Side-chain replacements in a nanobody against RNA polymerase subunit K

The nanobody covers a largely helical, highly charged face of DNA-directed RNA polymerase subunit K from a Thermoproteota archaeon, along with a neighboring loop that carries an exposed tyrosine. Every structure here is a prediction, and every statement about binding is inferred from those structures, with nothing measured.

Target sequence: MNSWCKLGPKRLTKYEKVKIVTIRALQLAKGAPPLLKDIPPYLRSPIEIAERELEAGVLPIVVERATKGGRVCRIKVKELLGHSGKS

Starting nanobody sequence: QVQLVESGGGLVQAGDSLRLSCAASGRTDRIIATAWFRQAPGKEREFVAAIRNLFETTYYADSVRGRFTISKDNAKNTVNLRMNSLKSEDTAIYYCAATSNPKNFDEFDLSSYNYWGQGTQVTVSS

Predicted structure:
Amino acid sequence: MNSWCKLGPKRLTKYEKVKIVTIRALQLAKGAPPLLKDIPPYLRSPIEIAERELEAGVLPIVVERATKGGRVCRIKVKELLGHSGKS
Amino acid sequence: QVQLVESGGGLVQAGDSLRLSCAASGRTDRIIATAWFRQAPGKEREFVAAIRNLFETTYYADSVRGRFTISKDNAKNTVNLRMNSLKSEDTAIYYCAATSNPKNFDEFDLSSYNYWGQGTQVTVSS
Repeated sequence: MNSWCKLGPKRLTKYEKVKIVTIRALQLAKGAPPLLKDIPPYLRSPIEIAERELEAGVLPIVVERATKGGRVCRIKVKELLGHSGKS
Repeated sequence: QVQLVESGGGLVQAGDSLRLSCAASGRTDRIIATAWFRQAPGKEREFVAAIRNLFETTYYADSVRGRFTISKDNAKNTVNLRMNSLKSEDTAIYYCAATSNPKNFDEFDLSSYNYWGQGTQVTVSS
């Protein structure tokens, strides 16, 4: 997690997950190439592929979180997946 | 780095229900998916069900679909397998398995999982 940004939990919220997957699934449905190479053959929908891409930490996306006062921080999605924590 | 301990096995009659639990400890923040496999005497270990951590997407073997339900309890850090309408064919040692590899894995493939529990016996009598 960004050292100066302490807004919200150290993991993606439910809203953040849905928003990321929806946006990415739309890109895939419009022809964007998947960022994963060996997609299992039973995964056929853009939504399912987007979920796998998010889980794998390959999406170059940031999350914005804001205070009531309008202060905003941007956190790389990969830092909110639970792979960045030690201890 | 991850330890898995199964519980909830036992002897039941056909038609009964049973609930298995898989408790995870250690570096559990790295778990991507958890699955149940089973091995009947004289047979190969076979896939039963899996759940992916982030979206809780579930996968089932055809032989158990509609009868078994896999779920997560995030507060207890457990993955549960609720087994309804048990048949004698469900008799097996049930193993909990997990993977920390976020890429290039197939939930149905035994080789995708790098952490294994010791197993719990389920026996279904007629």

Numbering runs sequentially along each chain and follows no antibody scheme. In the starting model, the binder's CDR2 lies on the target's helices: binder L54 and F55 cover a patch around target K17, V21 and L54, while binder R52 forms a salt bridge with target E55 close to the target's own R52. CDR3 gathers around target Y42 in the loop. All replacements are in the binder, and each variant is built from and compared with the best design so far.

1. R30->K, in CDR1, leaves predicted binding essentially unchanged. The arginine only grazes target H83, and the lysine grazes target G82 instead. Both are long cations at the edge of the site, which probably explains why they are interchangeable here. The starting design stays in place.

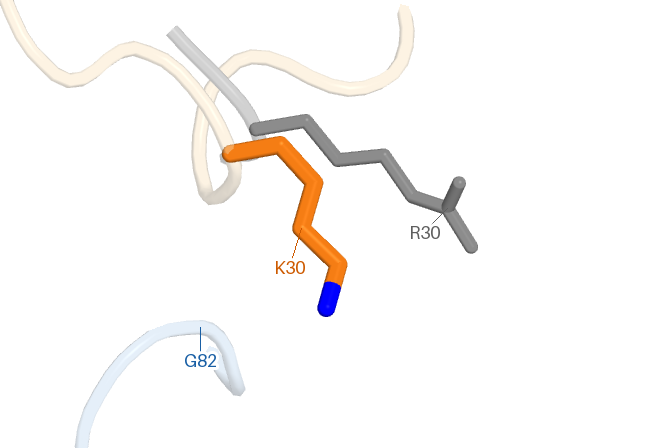
R30->K beside target G82, with the old side chain gray, the new one orange and target residues blue, as in all the close-ups. The close-ups each come from a single predicted structure, whose polar contacts are dashed; the text counts only contacts that most of the models share.

2. E107->D, in CDR3, is computed to be favorable. Aspartate keeps the glutamate's backbone and side-chain hydrogen bonds to target Y42 and its salt bridge to target R52. It also rests against Y42, and binder L54 gains contact with target L81. Being one carbon shorter may let the same acidic group sit more snugly. This becomes the best design so far.

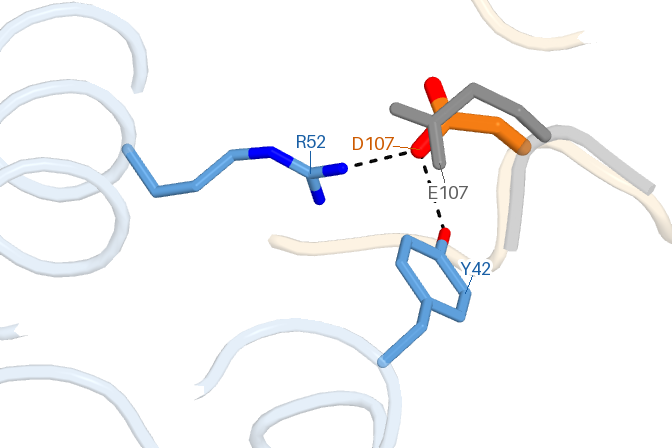
E107->D with target Y42 and R52.

3. With R52->E/D107->F, in CDR2 and CDR3, the modelled interface deteriorates sharply. The binder can no longer be placed reliably, so there are no new contacts to read. Position 52 now offers an acid to its former salt-bridge partner, target E55, and phenylalanine cannot form the salt bridge that D107 made with target R52. Either loss could be responsible, and neither replacement is kept.

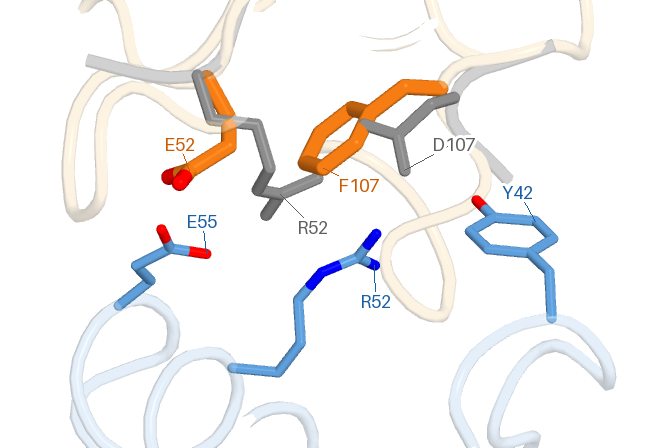
R52->E/D107->F laid onto the earlier design's pose, with target Y42, R52 and E55.

4. T57->S/D106->A/F108->M, spanning CDR2 and CDR3, comes out behind in the prediction. Serine, like threonine, only brushes target E51. Alanine stays marginal near target P40 and Y42, and methionine takes over the phenylalanine's contact with Y42. The binder moves, with its F105 gaining target L36 and P40 while its F55 leaves target E55. The cost cannot be assigned to one replacement, and all three are dropped.

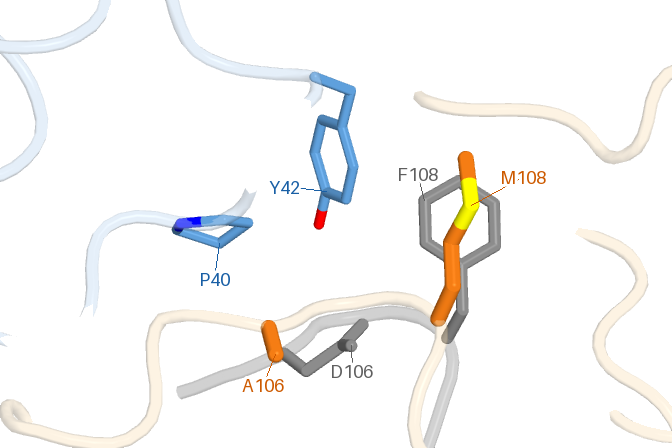
D106->A and F108->M with target P40 and Y42.

5. D106->T, in CDR3, is predicted to be damaging. Both side chains make only slight contact with target Y42, so the visible differences lie elsewhere. Binder F105 gains target L36 and P40, but binder L54 loses target L81 and binder F55 loses target E55. A branched side chain may alter how CDR3 sits, at the expense of CDR2. D106 stays.

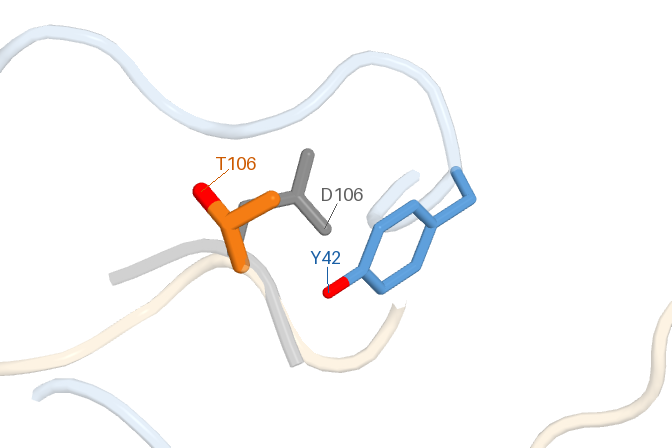
D106->T next to target Y42.

6. Predicted binding is reduced by F55->Y, in CDR2. Phenylalanine lies among target K17, V21, E51, L54 and E55. Tyrosine keeps only V21 from that set, reaching target I47 and hydrogen-bonding to target T22. The binder settles differently, and its L54 loses a backbone hydrogen bond to target K17. Satisfying the added hydroxyl seems to draw the ring out of its seat, which a new salt bridge from binder D29 to target R11 does not offset. F55 is retained.

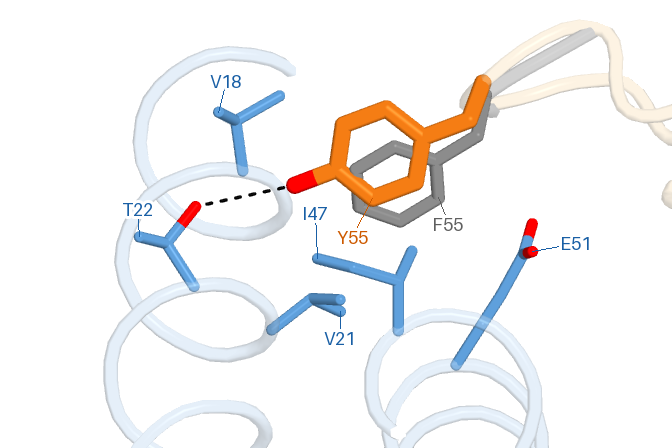
F55->Y with the old binder laid onto the new pose, showing target V18, V21, T22, I47 and E51.

7. G26->Y/D106->N/D107->N, in CDR1 and CDR3, is predicted to be advantageous. Position 26 has no lasting target contact before or after, and position 106 still just skims target Y42. N107 gives up the aspartate's hydrogen bonds to Y42 and its salt bridge to target R52, and binder Y59 and F108 also leave Y42. In the adjusted pose, binder R30 hydrogen-bonds to the backbone of target E55 and leans on target L81, while binder F105 reaches target L36.

Removing two negative charges may suit a surface rich in glutamates, but no single replacement can be credited. All three carry forward in the best design so far.

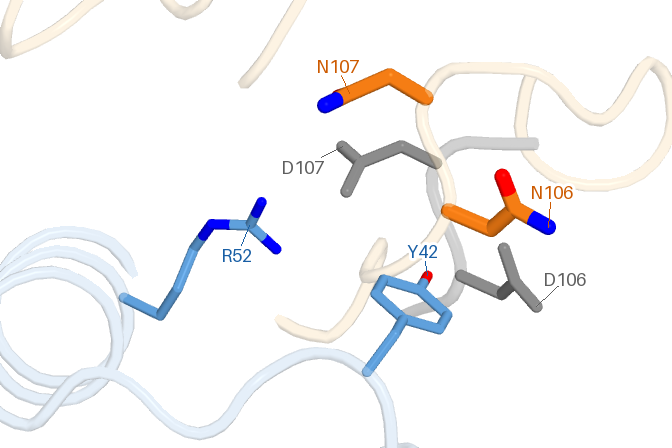
D106->N and D107->N with target Y42 and R52.

8. R52->H, in CDR2, is computed to be strongly unfavorable. The arginine lay against target R52 and E55 and formed a salt bridge with the latter. With histidine, which is shorter and mostly uncharged, the prediction finds no dependable placement for the binder. This design appears to need the positive charge, despite the nearby target arginine, and R52 stays.

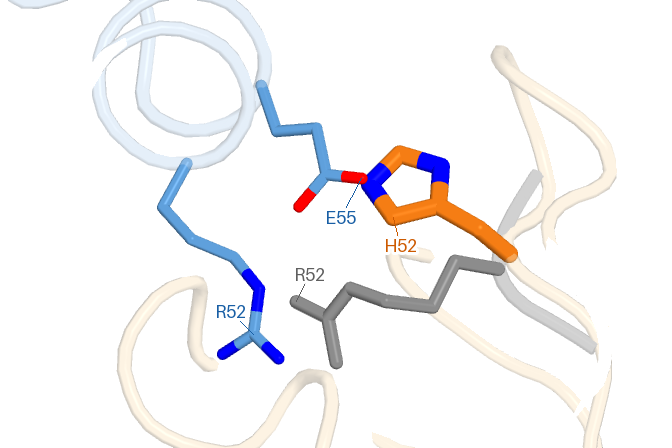
R52->H laid onto the earlier design's pose, with target R52 and E55.

9. The modelled interface deteriorates with F55->L, in CDR2. Leucine still touches target K17, V21 and E51 but falls short of target L54, and a new hydrogen bond from binder T57 to target E51 does not compensate. Hydrophobicity alone seems insufficient, since the broad phenyl ring covers more of this patch. Leucine is not adopted.

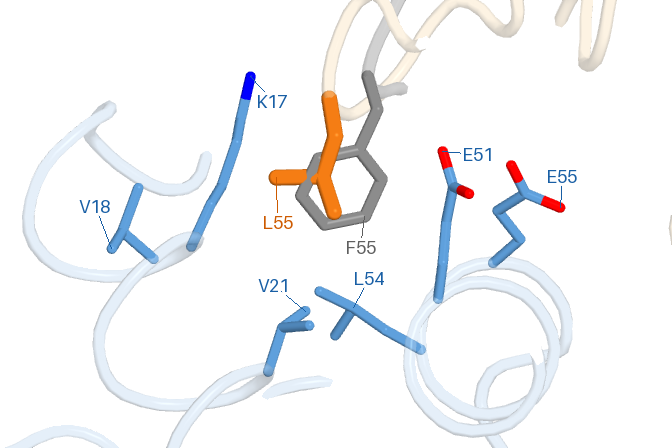
F55->L among target K17, V18, V21, E51, L54 and E55.

10. T57->R, in CDR2, is predicted to be tolerated, with no clear gain. Where threonine hardly reached target E51, arginine forms a salt bridge with it and lies along target E48. Meanwhile binder L54 loses target L81 and binder F105 loses target I39. The charge suits this acidic stretch, but gains and losses may cancel, and the best design so far keeps T57.

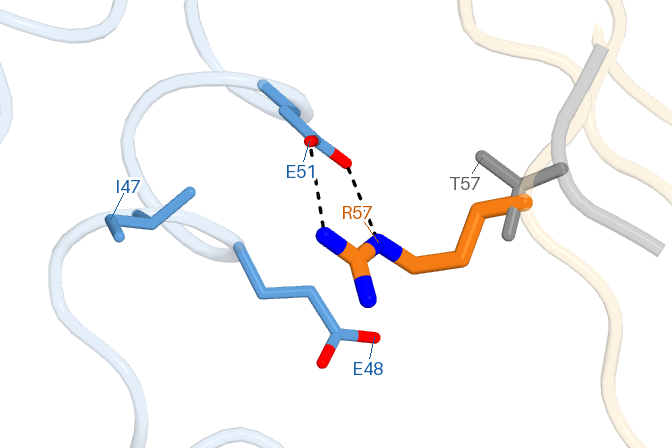
T57->R with target I47, E48 and E51.

11. L54->F/N106->D, in CDR2 and CDR3, is computed to be unfavorable. Phenylalanine keeps the leucine's backbone hydrogen bond to target K17 and its contacts with target K17, L54, E55 and L81, and adds target L12. Aspartate turns a glancing contact with target Y42 into a hydrogen bond. These apparent gains do not explain the result; ring bulk or the restored negative charge might. Both replacements are set aside.

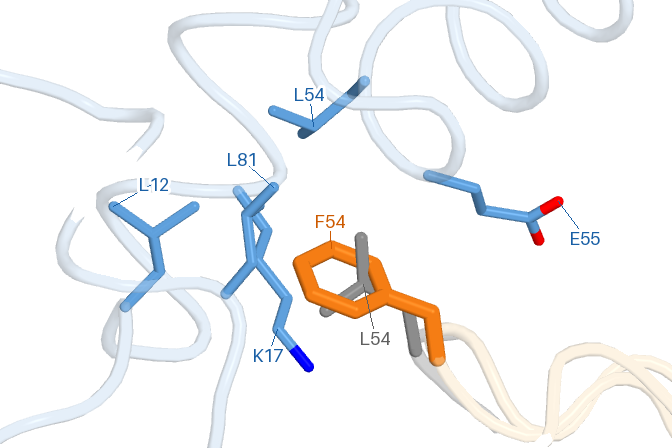
L54->F with target L12, K17, L54, E55 and L81.

12. R27->L/R52->L/F105->L, one replacement in each CDR, comes out far behind in the prediction. Position 27 stays clear of the target. L52 still touches target R52 but loses target E55 and the salt bridge. L105 keeps the backbone hydrogen bonds to target Y42 and R52 and the contacts with target L36, I39 and P40, losing target L43. The missing charge at 52 is a plausible cause given variant 8, though it is not isolated here. None is kept.

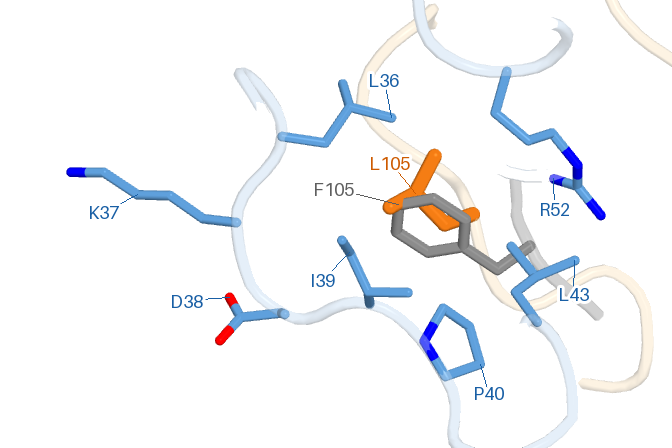
F105->L with target L36, K37, D38, I39, P40, L43 and R52.

13. Predicted binding is about the same after N107->D, in CDR3. Asparagine only grazed target R52, whereas aspartate restores the salt bridge and the hydrogen bonds to target Y42. In exchange, binder F105 loses target L36, I39 and P40. CDR3 appears to have two comparable ways of holding this loop, and the gain in variant 7 probably did not depend on N107 alone. The asparagine stays.

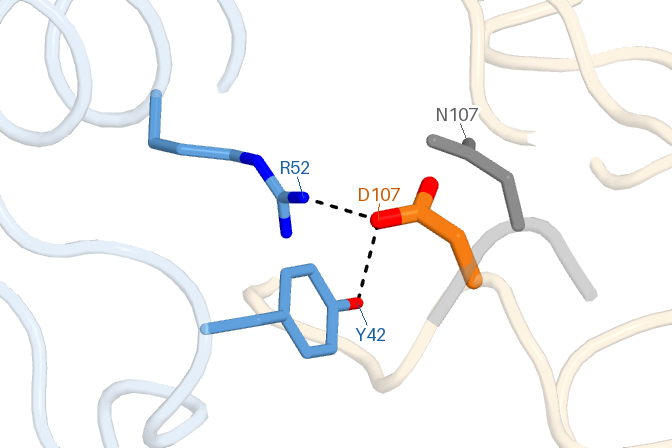
N107->D with target Y42 and R52.

14. P102->F, in CDR3, reduces predicted binding. Both residues rest on target A56, so the larger ring finds no extra partner, and binder F105 loses target I39. Proline restricts the backbone and may help hold CDR3 in shape, a role phenylalanine cannot fill. P102 is retained.

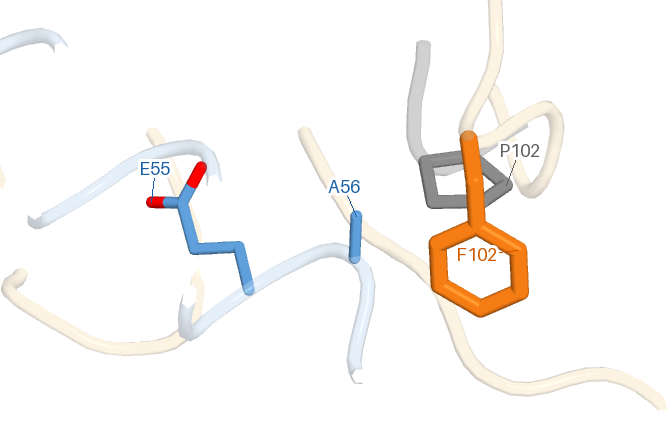
P102->F near target E55 and A56.

15. With R52->H/T57->R, both in CDR2, predicted binding is improved. H52 lies against target R52 and E55 and hydrogen-bonds to E55 in place of the salt bridge. R57 replaces threonine's faint contact with salt bridges to both target E48 and E51. Binder Y59, N106 and N107 gain contacts with target Y42, although binder F105 loses target L36 and I39, and binder L54 loses target L81.

Made separately in the same parent, H52 was computed to be very damaging and R57 neutral, so the benefit belongs to the pair. A reasonable inference is that R57 supplies the cation this acidic helix needs, freeing position 52 to shed a charge that sat uncomfortably near target R52. The pair joins the best design so far.

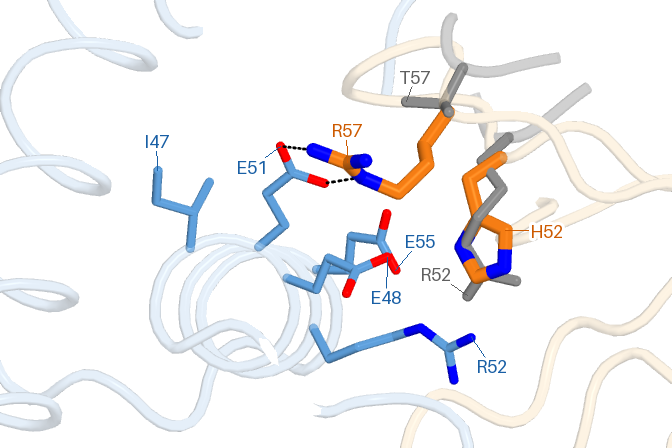
R52->H/T57->R with target I47, E48, E51, R52 and E55.

16. D29->N/I32->F, in CDR1, is predicted to be severely damaging. Position 29 trades a slight touch on target H83 for a backbone hydrogen bond to target S84. Isoleucine sat against target E55, which phenylalanine scarcely reaches. Hydrogen bonds from binder R30 to the target E55 backbone and from binder Y59 to target R52 disappear. The ring may fit poorly, but the two effects cannot be separated, and neither replacement is kept.

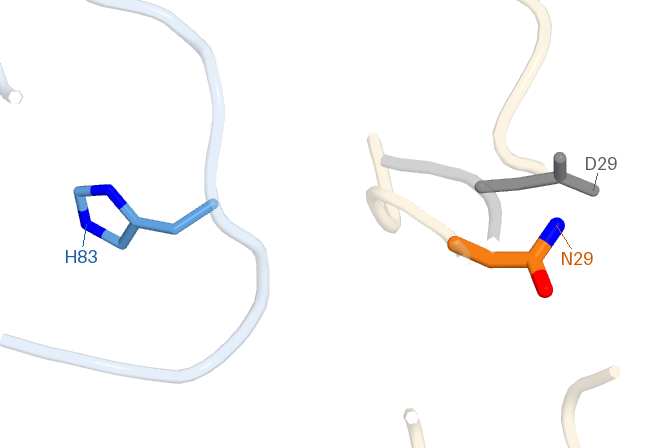
D29->N beside target H83.

17. I32->Y, in CDR1, comes out behind in the prediction. Like phenylalanine, tyrosine keeps little of the isoleucine's contact with target E55, and binder R30 again loses its hydrogen bond to that residue's backbone. Binder R57 also loses its salt bridge to target E48. The recurring pattern suggests that a compact side chain lets CDR1 approach the helix more closely than an aromatic one does. I32 stays.

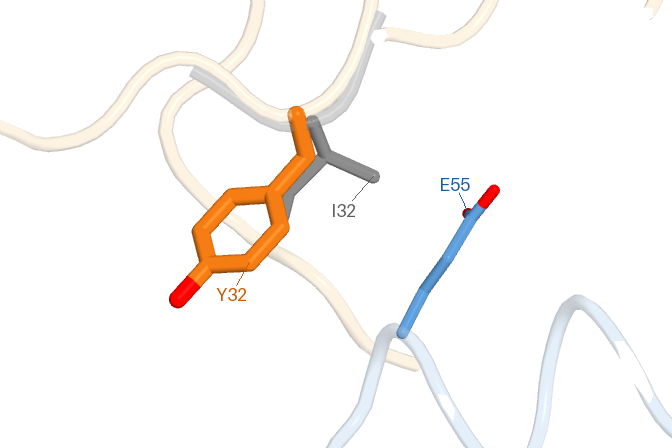
I32->Y next to target E55.

18. Predicted binding is greatly reduced by R57->Y, in CDR2. Tyrosine cannot replace the arginine's salt bridges to target E48 and E51, and no trustworthy binding arrangement emerges. As in variant 8, histidine occupies position 52 with no cation at 57, supporting the idea that one of the two positions must be positive. R57 is retained.

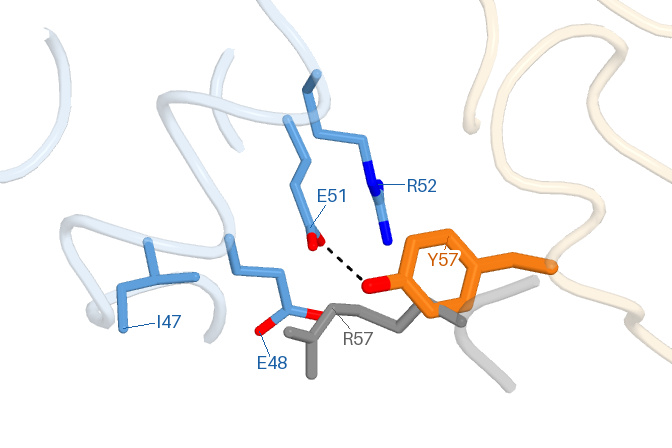
R57->Y laid onto the earlier design's pose, with target I47, E48, E51 and R52.

19. F55->Y/N106->F, in CDR2 and CDR3, is computed to be highly unfavorable. Before the change, F55 covers target K17, V21, E51 and L54, and N106 lies against target Y42; afterwards the binder's position is too uncertain to interpret. Tyrosine at 55 already carried a predicted cost in variant 6, and a bulky ring at 106 may add to it. Both are discarded.

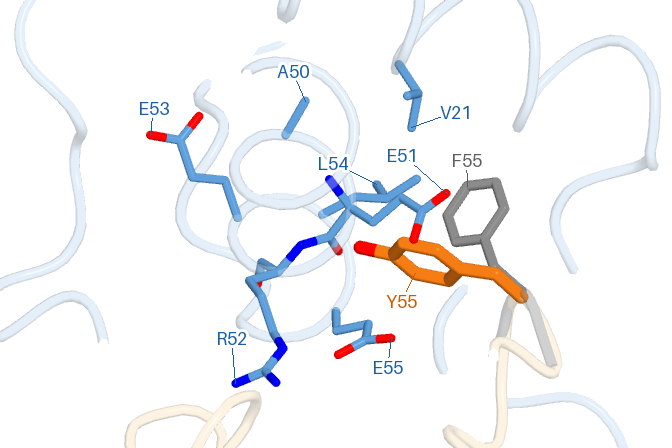
F55->Y laid onto the earlier design's pose, with target V21, A50, E51, R52, E53, L54 and E55.

The best design overall is variant 15, which differs from the start by G26->Y/R52->H/T57->R/D106->N/E107->N. It comes out far ahead of the starting nanobody in the prediction, although its modelled interface is only moderately confident.

Final sequence: QVQLVESGGGLVQAGDSLRLSCAASYRTDRIIATAWFRQAPGKEREFVAAIHNLFERTYYADSVRGRFTISKDNAKNTVNLRMNSLKSEDTAIYYCAATSNPKNFNNFDLSSYNYWGQGTQVTVSS

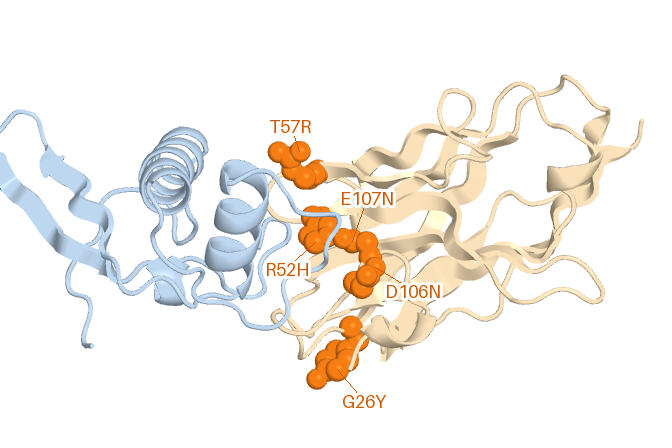
The whole final complex, with the target pale blue, the binder pale orange and the side chains that differ from the start as orange spheres.

Against this target, the predictions favor a cation in CDR2 facing the helix that carries target E48, E51 and E55. The preferred arrangement is arginine at binder position 57, bridging E48 and E51, with histidine at 52 hydrogen-bonding to E55. Every variant lacking arginine at both positions is predicted to fare much worse. Alongside, binder L54 and F55 cover the patch around target K17, V21 and L54, where position 55 favors a plain phenyl ring over tyrosine or leucine.

Target Y42 is the other anchor, held by binder Y59, N106, N107 and F108. Short polar side chains suit position 107, with aspartate and asparagine about equal. Asparagine at 106 is part of the favored combination, though never tested alone. At the edges, the models favor compact I32 against target E55, with binder R30 hydrogen-bonding to that residue's backbone, and P102 against target A56. Aromatic rings at 32 and 102 are best avoided, as is judging a replacement by its new contacts alone, since local gains here often come with losses in another loop.